The target was a helix-turn-helix (HTH) domain-containing protein from Bacillaceae, possibly one domain of a longer chain.

Target sequence: MFITSREKAIIELIVKTSGKHTVHSLSAYLNVSGRTIQRNLKSIEGVLKQHQLELMRTSADGLFISGKNENIYRLIQQLAESEPTDETPEERKLRLLVTLLEEAPLSR

Starting binder, a 70-residue minibinder: PLSDEERRLEQSARTNLSNPRIFNRLMGSGLFKSPREAFEGMLQVMRARRDAARAAANGDYPAAAAALSQ

Structure prediction before any mutation:
């Protein structure tokens, strides 16, 4: 899965705040142009399709992900383990921790 | 003052960090300033994964996804 850190953050934000963010509000929140957000959303649409999901808009242009909620959860799990093409050191810390915990059994 | 649940998570994190394969990979990565930072990071990830697993076990996948996105 090819995804940038910003695209990962946008997916996670849309899942967390379903229907509450528009292109404009994401642009303001992330401090990037609306054009950049729309380019990121096009790439995100491709990722969502691979997981049987679809990017949708409310009547107020709020962004949400449509599809089985279990598939949304599995996408978020996969994002936590995937290496973004522009991964920061802080993101690498979290991914390394997730990777090692997936390899070790959790205490009962 | 920690709950029994938090004490168990702390013990599990200490157990994982006592494993030389895990400890050496974390500290050898150069990403963590200290074993304490690695321990605190591990607890944070363990807590998120446990909250997500509980939500998923109850069929509440939106809550599970939100827990992992924190």
């Amino acid at each position: 899965m090819f995804i940038t850190s910003r695209e990962k953050a946008i997916i996670e934000l849309i899942v967390k705040t379903s229907g509450k963010h528009t292109v404009h509000s994401l642009s303001a929140y992330l401090n990037v142009s609306g054009r950049t957000i729309q380019r990121n959303l096009k790439s995100i649409e491709g990722v969502l399709k691979q997981h049987q999901l679809e990017l949708m808009r409310t009547s107020a242009d709020g962004l949400f992900i449509s599809g089985k909620n279990e598939n949304i959860y599995r996408l978020i799990q996969q994002l936590a383990e995937s290496e973004p093409t522009d991964e920061t050191p802080e993101e690498r810390k979290l991914r390394l921790l997730v990777t090692l915990l997936e390899e070790a059994p959790l205490s009962r | 003052p920690l709950s029994d649940e938090e004490r168990r998570l702390e013990q599990s994190a200490r157990t994982n960090l006592s494993n030389p394969r895990i400890f050496n990979r974390l500290m050898g990565s150069g990403l963590f300033k200290s074993p304490r930072e690695a321990f605190e990071g591990m607890l944070q990830v363990m807590r998120a994964r446990r909250d997500a697993a509980r939500a998923a076990a109850n069929g509440d996948y939106p809550a599970a996804a939100a827990a992992l996105s924190q």

The site combined a helical face around the target's Tyr73 and Ile76, bordered by Glu12, Val15 and Lys16, with a leucine-rich, charge-flanked stretch from Arg92 to Leu106. All structures and binding effects here were computed, not measured.

Each candidate carried swaps in the binder and was compared with the template, the best design up to that point.

## Candidate 1: positions 64 and 65

With glutamate in place of Ala64 and arginine in place of Ala65, predicted affinity fell. The alanines had rested against the target's Tyr73 and Ile76, respectively. Long, charged side chains may have suited that close, nonpolar fit poorly, but the candidate could not be placed reliably on the target. It was dropped.

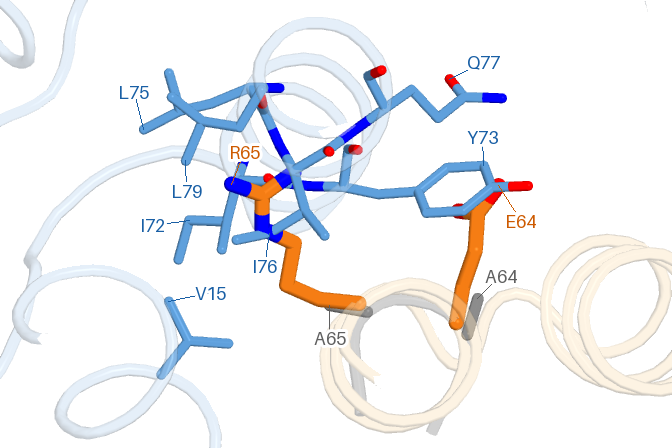
Glu64 and Arg65 overlaid on the template's pose near the target's Tyr73 and Ile76, with old side chains gray, new ones orange and target residues blue. In every panel, a dashed line is a polar contact in that particular model; the text follows the consensus of the predictions, so the two can differ.

## Candidate 2: positions 22, 37, 38 and 53

Methionine in place of Ile22, glutamine in place of Glu37, isoleucine in place of Ala38 and phenylalanine in place of Ala53 together underperformed in silico. Glu37 had formed a salt bridge with the target's Lys93, which neutral glutamine cannot do; the other positions had only grazed the target. No trustworthy pose emerged, so the cause stayed open.

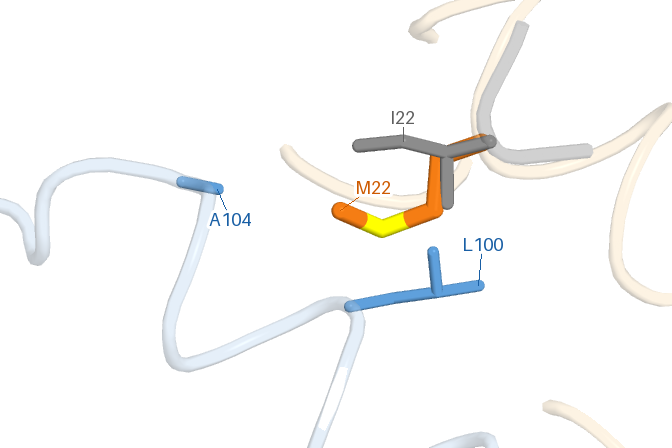
Methionine in place of Ile22, near the target's Leu100 and Ala104.

## Candidate 3: positions 16, 32, 52 and 61

This candidate had phenylalanine in place of Asn16, tyrosine in place of Phe32, glycine in place of Ala52 and arginine in place of Tyr61. Predicted affinity was lower. Phe32 had leaned on the target's Lys93 and Leu97, and Tyr61 on its Asn69, Glu70 and Tyr73. Either contact could have suffered, though the new binding geometry was too uncertain to tell.

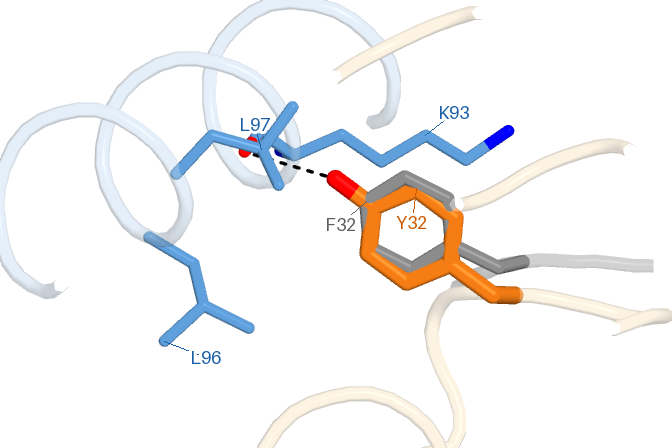
Tyrosine in place of Phe32, beside the target's Lys93, Leu96 and Leu97.

## Candidate 4: positions 24, 31, 49 and 68

With phenylalanine in place of Asn24, isoleucine in place of Leu31, and alanine in place of both Arg49 and Leu68, predicted affinity fell sharply. Leu31 had met the target's Pro89, Arg92 and Lys93. Arg49 had paired with the target's Glu102, and Leu68 had covered its Tyr73, Ile76 and Gln77. Trimming both to methyl groups plausibly weakened separate parts of the interface, although no dependable pose confirmed this.

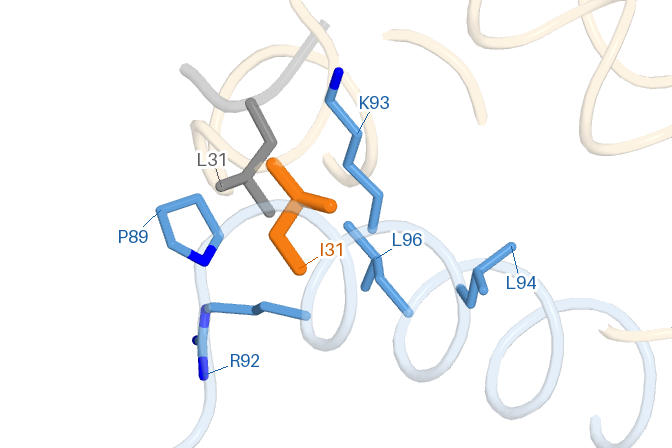
Isoleucine in place of Leu31, overlaid on the template's pose near the target's Pro89, Arg92 and Lys93.

## Candidate 5: positions 37, 64, 65 and 70

Alanine in place of Glu37, glutamate in place of Ala64, threonine in place of Ala65 and asparagine in place of Gln70 gave a lower predicted affinity. The swaps removed the charge facing the target's Lys93 and put polar groups where alanines had met its Tyr73 and Ile76. Either could have mattered; the pose was unresolved.

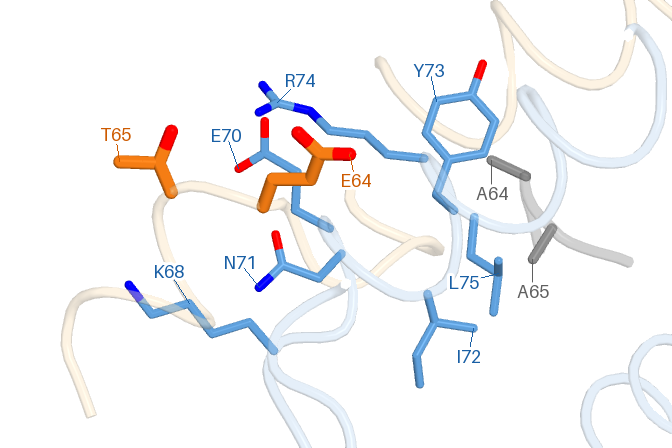
Glu64 and Thr65 overlaid on the template's pose near the target's Ile72 and Tyr73.

## Candidate 6: positions 68 and 69

Given tyrosine in place of Leu68 and lysine in place of Ser69, the binder underperformed in silico. Ser69 had touched the target's Glu12, so lysine might have found an opposite charge, but the target's Lys16 was also nearby. Tyrosine may have fitted leucine's spot on the Tyr73 face badly. Without a credible complex, both ideas remained conjecture.

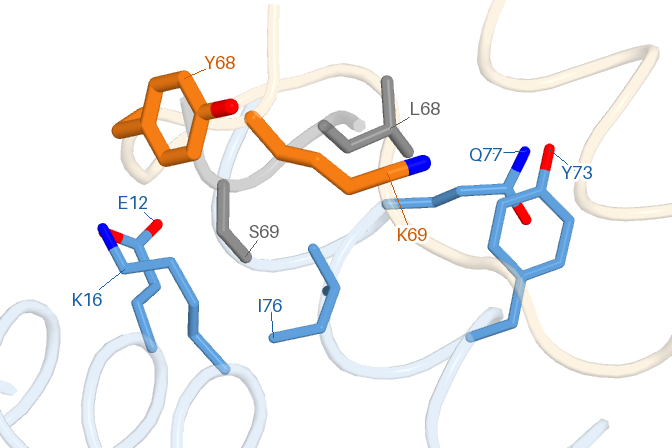
Tyr68 and Lys69 overlaid on the template's pose near the target's Glu12, Lys16, Tyr73 and Ile76.

## Candidate 7: positions 50 and 68

Predicted affinity fell with asparagine in place of Arg50 and isoleucine in place of Leu68. Arg50 had made no lasting target contact, which cast suspicion on position 68. Isoleucine branches closer to the backbone than leucine and may have matched the target's Tyr73, Ile76 and Gln77 less well, though its placement was uncertain.

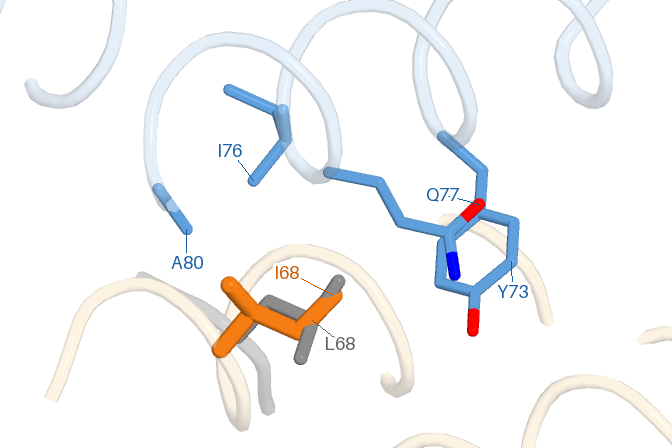
Isoleucine in place of Leu68, near the target's Tyr73, Ile76 and Gln77.

## Candidate 8: positions 61 and 68

Histidine in place of Tyr61, paired with phenylalanine in place of Leu68, underperformed in silico, with no reliable pose. Both original residues had contacted the target's Tyr73. A flat, rigid ring may have been a poor substitute for leucine, but the two swaps could not be judged separately.

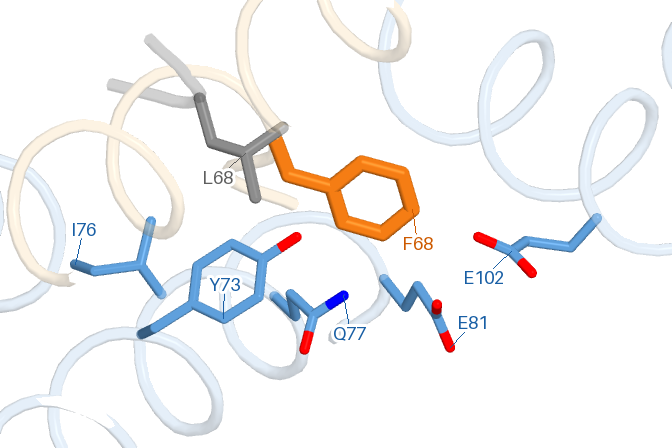
Phenylalanine in place of Leu68, overlaid on the template's pose near the target's Tyr73, Ile76 and Gln77.

## Candidate 9: position 22

With tryptophan in place of Ile22 as the only swap, predicted affinity was lower. Isoleucine had just brushed the target's Leu100 and Ala104. The broad indole ring may have been hard to accommodate there or within the binder itself, but no convincing complex was available to show which.

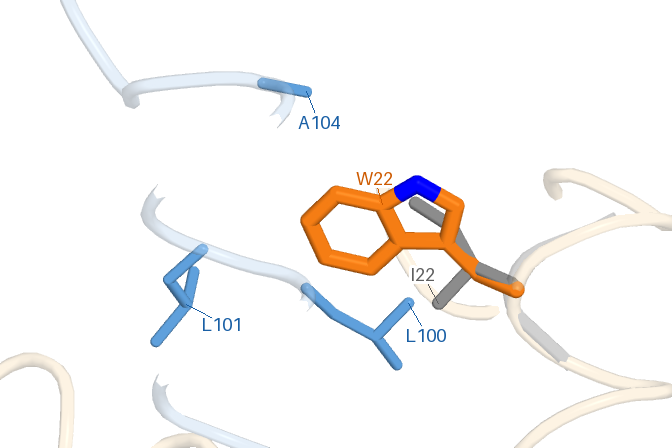
Tryptophan in place of Ile22, near the target's Leu100, Leu101 and Ala104.

## Candidate 10: positions 22 and 70

Lysine in place of Ile22 and leucine in place of Gln70 left predicted affinity essentially unchanged. Lys22 lay against the target's Leu100 and hydrogen-bonded to its backbone, while Leu70 reached the target's Leu94. The added contacts brought no evident benefit, and the starting design remained the template.

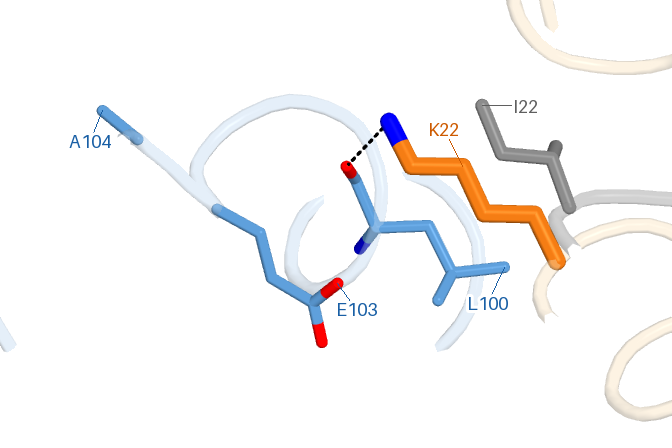
Lysine in place of Ile22, beside the target's Leu100, Glu103 and Ala104.

## Candidate 11: positions 61 and 65

With histidine in place of Tyr61 and phenylalanine in place of Ala65, predicted affinity fell. Ala65 had sat against the target's Ile76, and even a nonpolar replacement may have been too large for that gap. The pose was doubtful, however, and histidine's share was unknown.

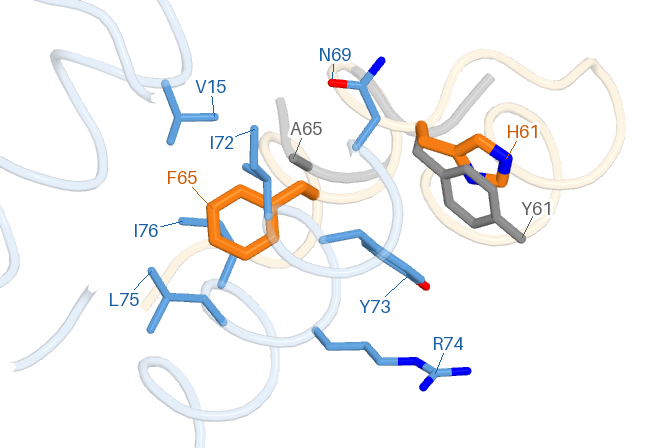
His61 and Phe65 overlaid on the template's pose near the target's Asn69, Tyr73 and Ile76.

## Candidate 12: positions 26 and 65

Valine in place of Leu26 and glutamate in place of Ala65 underperformed badly in silico. Leu26 had nestled among the target's Leu96, Leu97 and Leu100. Shorter valine may have reached them poorly, while glutamate brought charge to a position facing the target's Ile76. The modelling could not settle on a complex to test either explanation.

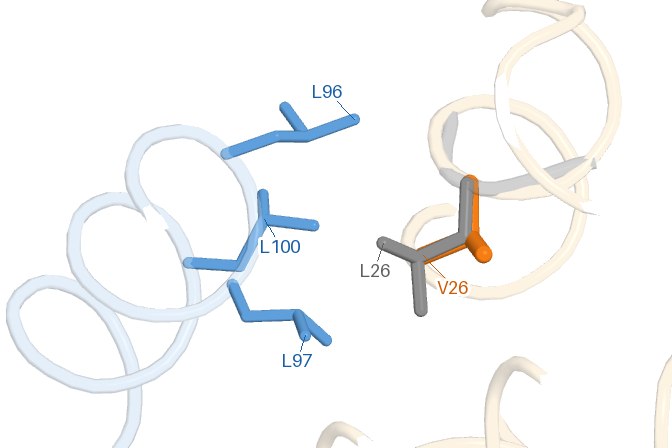
Valine in place of Leu26, overlaid on the template's pose near the target's Leu96, Leu97 and Leu100.

## Candidate 13: positions 53 and 56

Predicted affinity was lower with glycine in place of both Ala53 and Ala56. Ala56 had rested on the target's Tyr73, and Ala53 had skimmed it. Glycine removes the methyl group and tends to loosen helices, so both contact and the binder's third helix may have suffered. The pose was again uncertain.

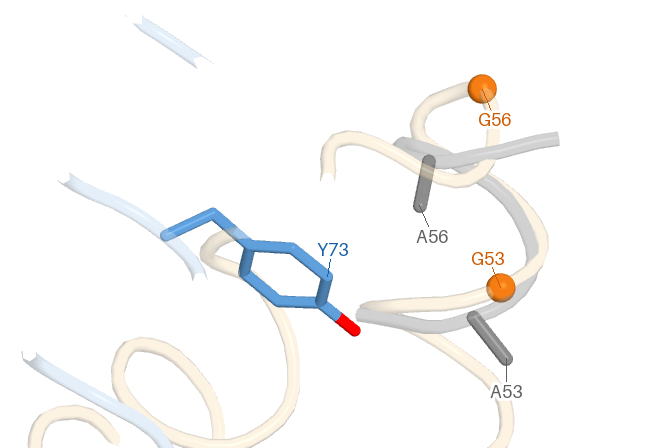
Gly53 and Gly56 overlaid on the template's pose near the target's Tyr73.

## Candidate 14: position 69

With methionine in place of Ser69, predicted affinity rose sharply. Serine had reached only the target's Glu12; methionine kept that contact and extended to the target's Val15, Lys16 and Ile76. Its flexible, nonpolar chain probably filled space that serine had left open, covering hydrophobic residues and the carbon stems of charged ones. This candidate became the template.

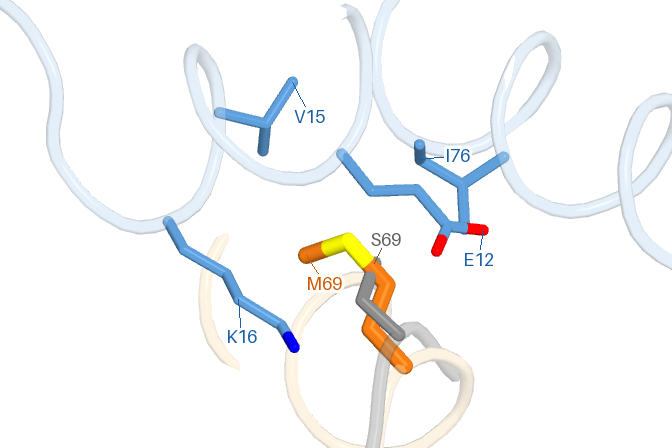
Methionine in place of Ser69, among the target's Glu12, Val15, Lys16 and Ile76.

## Candidate 15: positions 16 and 66

Tyrosine in place of Asn16 and leucine in place of Ala66 outperformed the template in silico. Asparagine had only glanced off the target's Leu101, Ala104 and Leu106. Tyrosine settled against them and hydrogen-bonded to the target's backbone at Leu100 and Ala104, using both ring and hydroxyl. Leu66 added a contact with the target's Lys16. Either swap could have driven the gain, and both joined Met69 in the template.

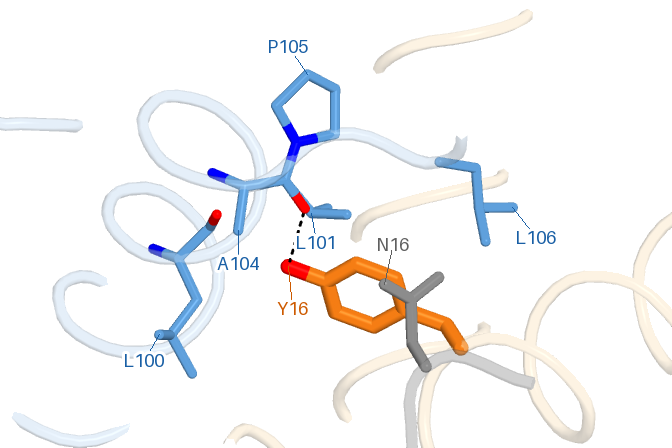
Tyrosine in place of Asn16, beside the target's Leu100, Leu101, Ala104 and Leu106.

## Candidate 16: positions 45, 46, 49 and 53

With alanine in place of Val45, phenylalanine in place of Met46, glutamine in place of Arg49 and leucine in place of Ala53, predicted affinity fell. Valine had engaged the target's Leu97, Val98 and Leu101, whereas alanine merely grazed the leucines. Gln49 lost the salt bridge to the target's Glu102, and the binder's Tyr16 slipped off the target's Leu106. Positions 46 and 53 gained no partners to offset these losses, so the template stayed.

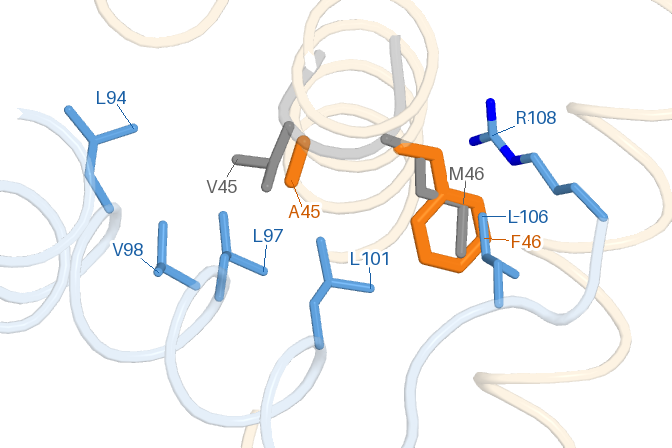
Ala45 and Phe46 near the target's Leu97, Val98, Leu101 and Leu106.

## Candidate 17: position 26

Serine in place of Leu26 underperformed in silico. Contact with the target's Leu96, Leu97 and Leu100 gave way to a faint touch on its Glu90, and the binder's Tyr16 lost its hydrogen bond to the target's Ala104. This lone swap, which was discarded, suggested that the leucine cluster needed a sizeable hydrophobic partner.

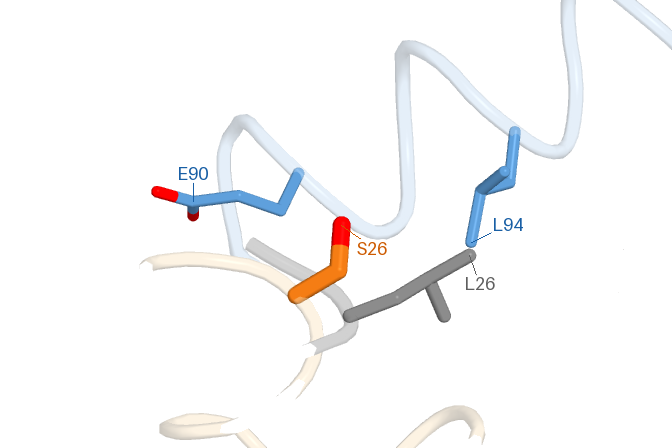
Serine in place of Leu26, with the old binder overlaid on the new pose near the target's Glu90 and Leu94.

## Candidate 18: positions 12, 25, 61 and 62

With aspartate in place of Ser12, histidine in place of both Arg25 and Tyr61, and glycine in place of Pro62, predicted affinity was higher. Asp12 met the target's Leu106 more fully. His25 stayed on the target's Leu100 but lost the salt bridge to its Glu103. His61 kept tyrosine's partners, while Gly62 drew back from the target's Asn69. Elsewhere, the binder's Tyr16 and Leu66 gained nonpolar contacts with the target's Leu100 and Val15, respectively. A subtle reseating may have helped, but no single swap could be credited. All were kept.

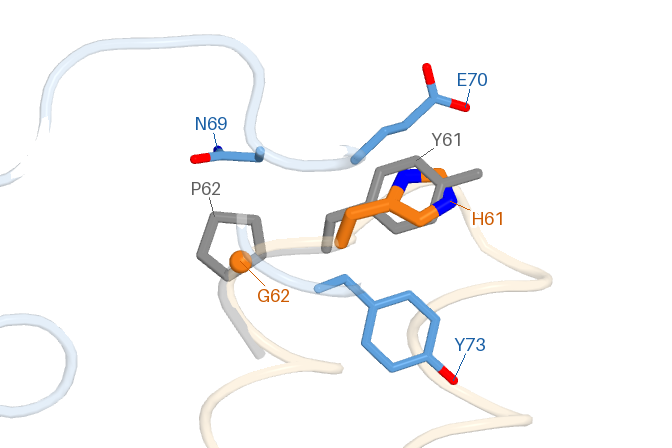
His61 and Gly62 near the target's Asn69, Glu70 and Tyr73.

## The resulting design

Candidate 18 was the best overall, with a confidently modelled interface and a predicted affinity far higher than the starting design's.

Final sequence: PLSDEERRLEQDARTYLSNPRIFNHLMGSGLFKSPREAFEGMLQVMRARRDAARAAANGDHGAAALALMQ

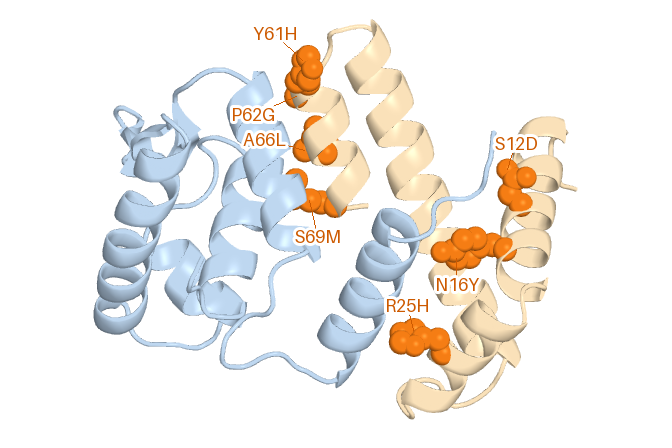
The final complex, with the target pale blue, the binder pale orange and side chains that differ from the start as orange spheres.

## What the target wanted

The predictions favored hydrophobic coverage of both parts of the site. The clearest single-swap evidence supported a long, flexible, nonpolar side chain at binder position 69, where methionine reached the target's Val15 and Ile76, and leucine at position 26 against the target's Leu96, Leu97 and Leu100.

Along that leucine-rich stretch, the binder's Leu31, Phe32, Met42, Val45 and Met46 supplied further nonpolar contact, and Tyr16 combined a ring with backbone hydrogen bonds. The binder's Glu37 and Arg49 matched the charges of the target's Lys93 and Glu102, while the bridge to its Glu103 appeared dispensable. Around the target's Tyr73, the favored binder kept alanines at 56, 64 and 65, a tyrosine or histidine ring at 61, and leucine at 68, with Leu66 reaching toward the target's Val15 and Lys16.

The predictions argued against serine at binder position 26 and tryptophan at 22. More tentatively, since those swaps came in groups, they disfavored bulk or charge at 64 and 65, glycines in the third helix, shrinking Val45, replacing Leu68, and neutralizing Glu37 or Arg49.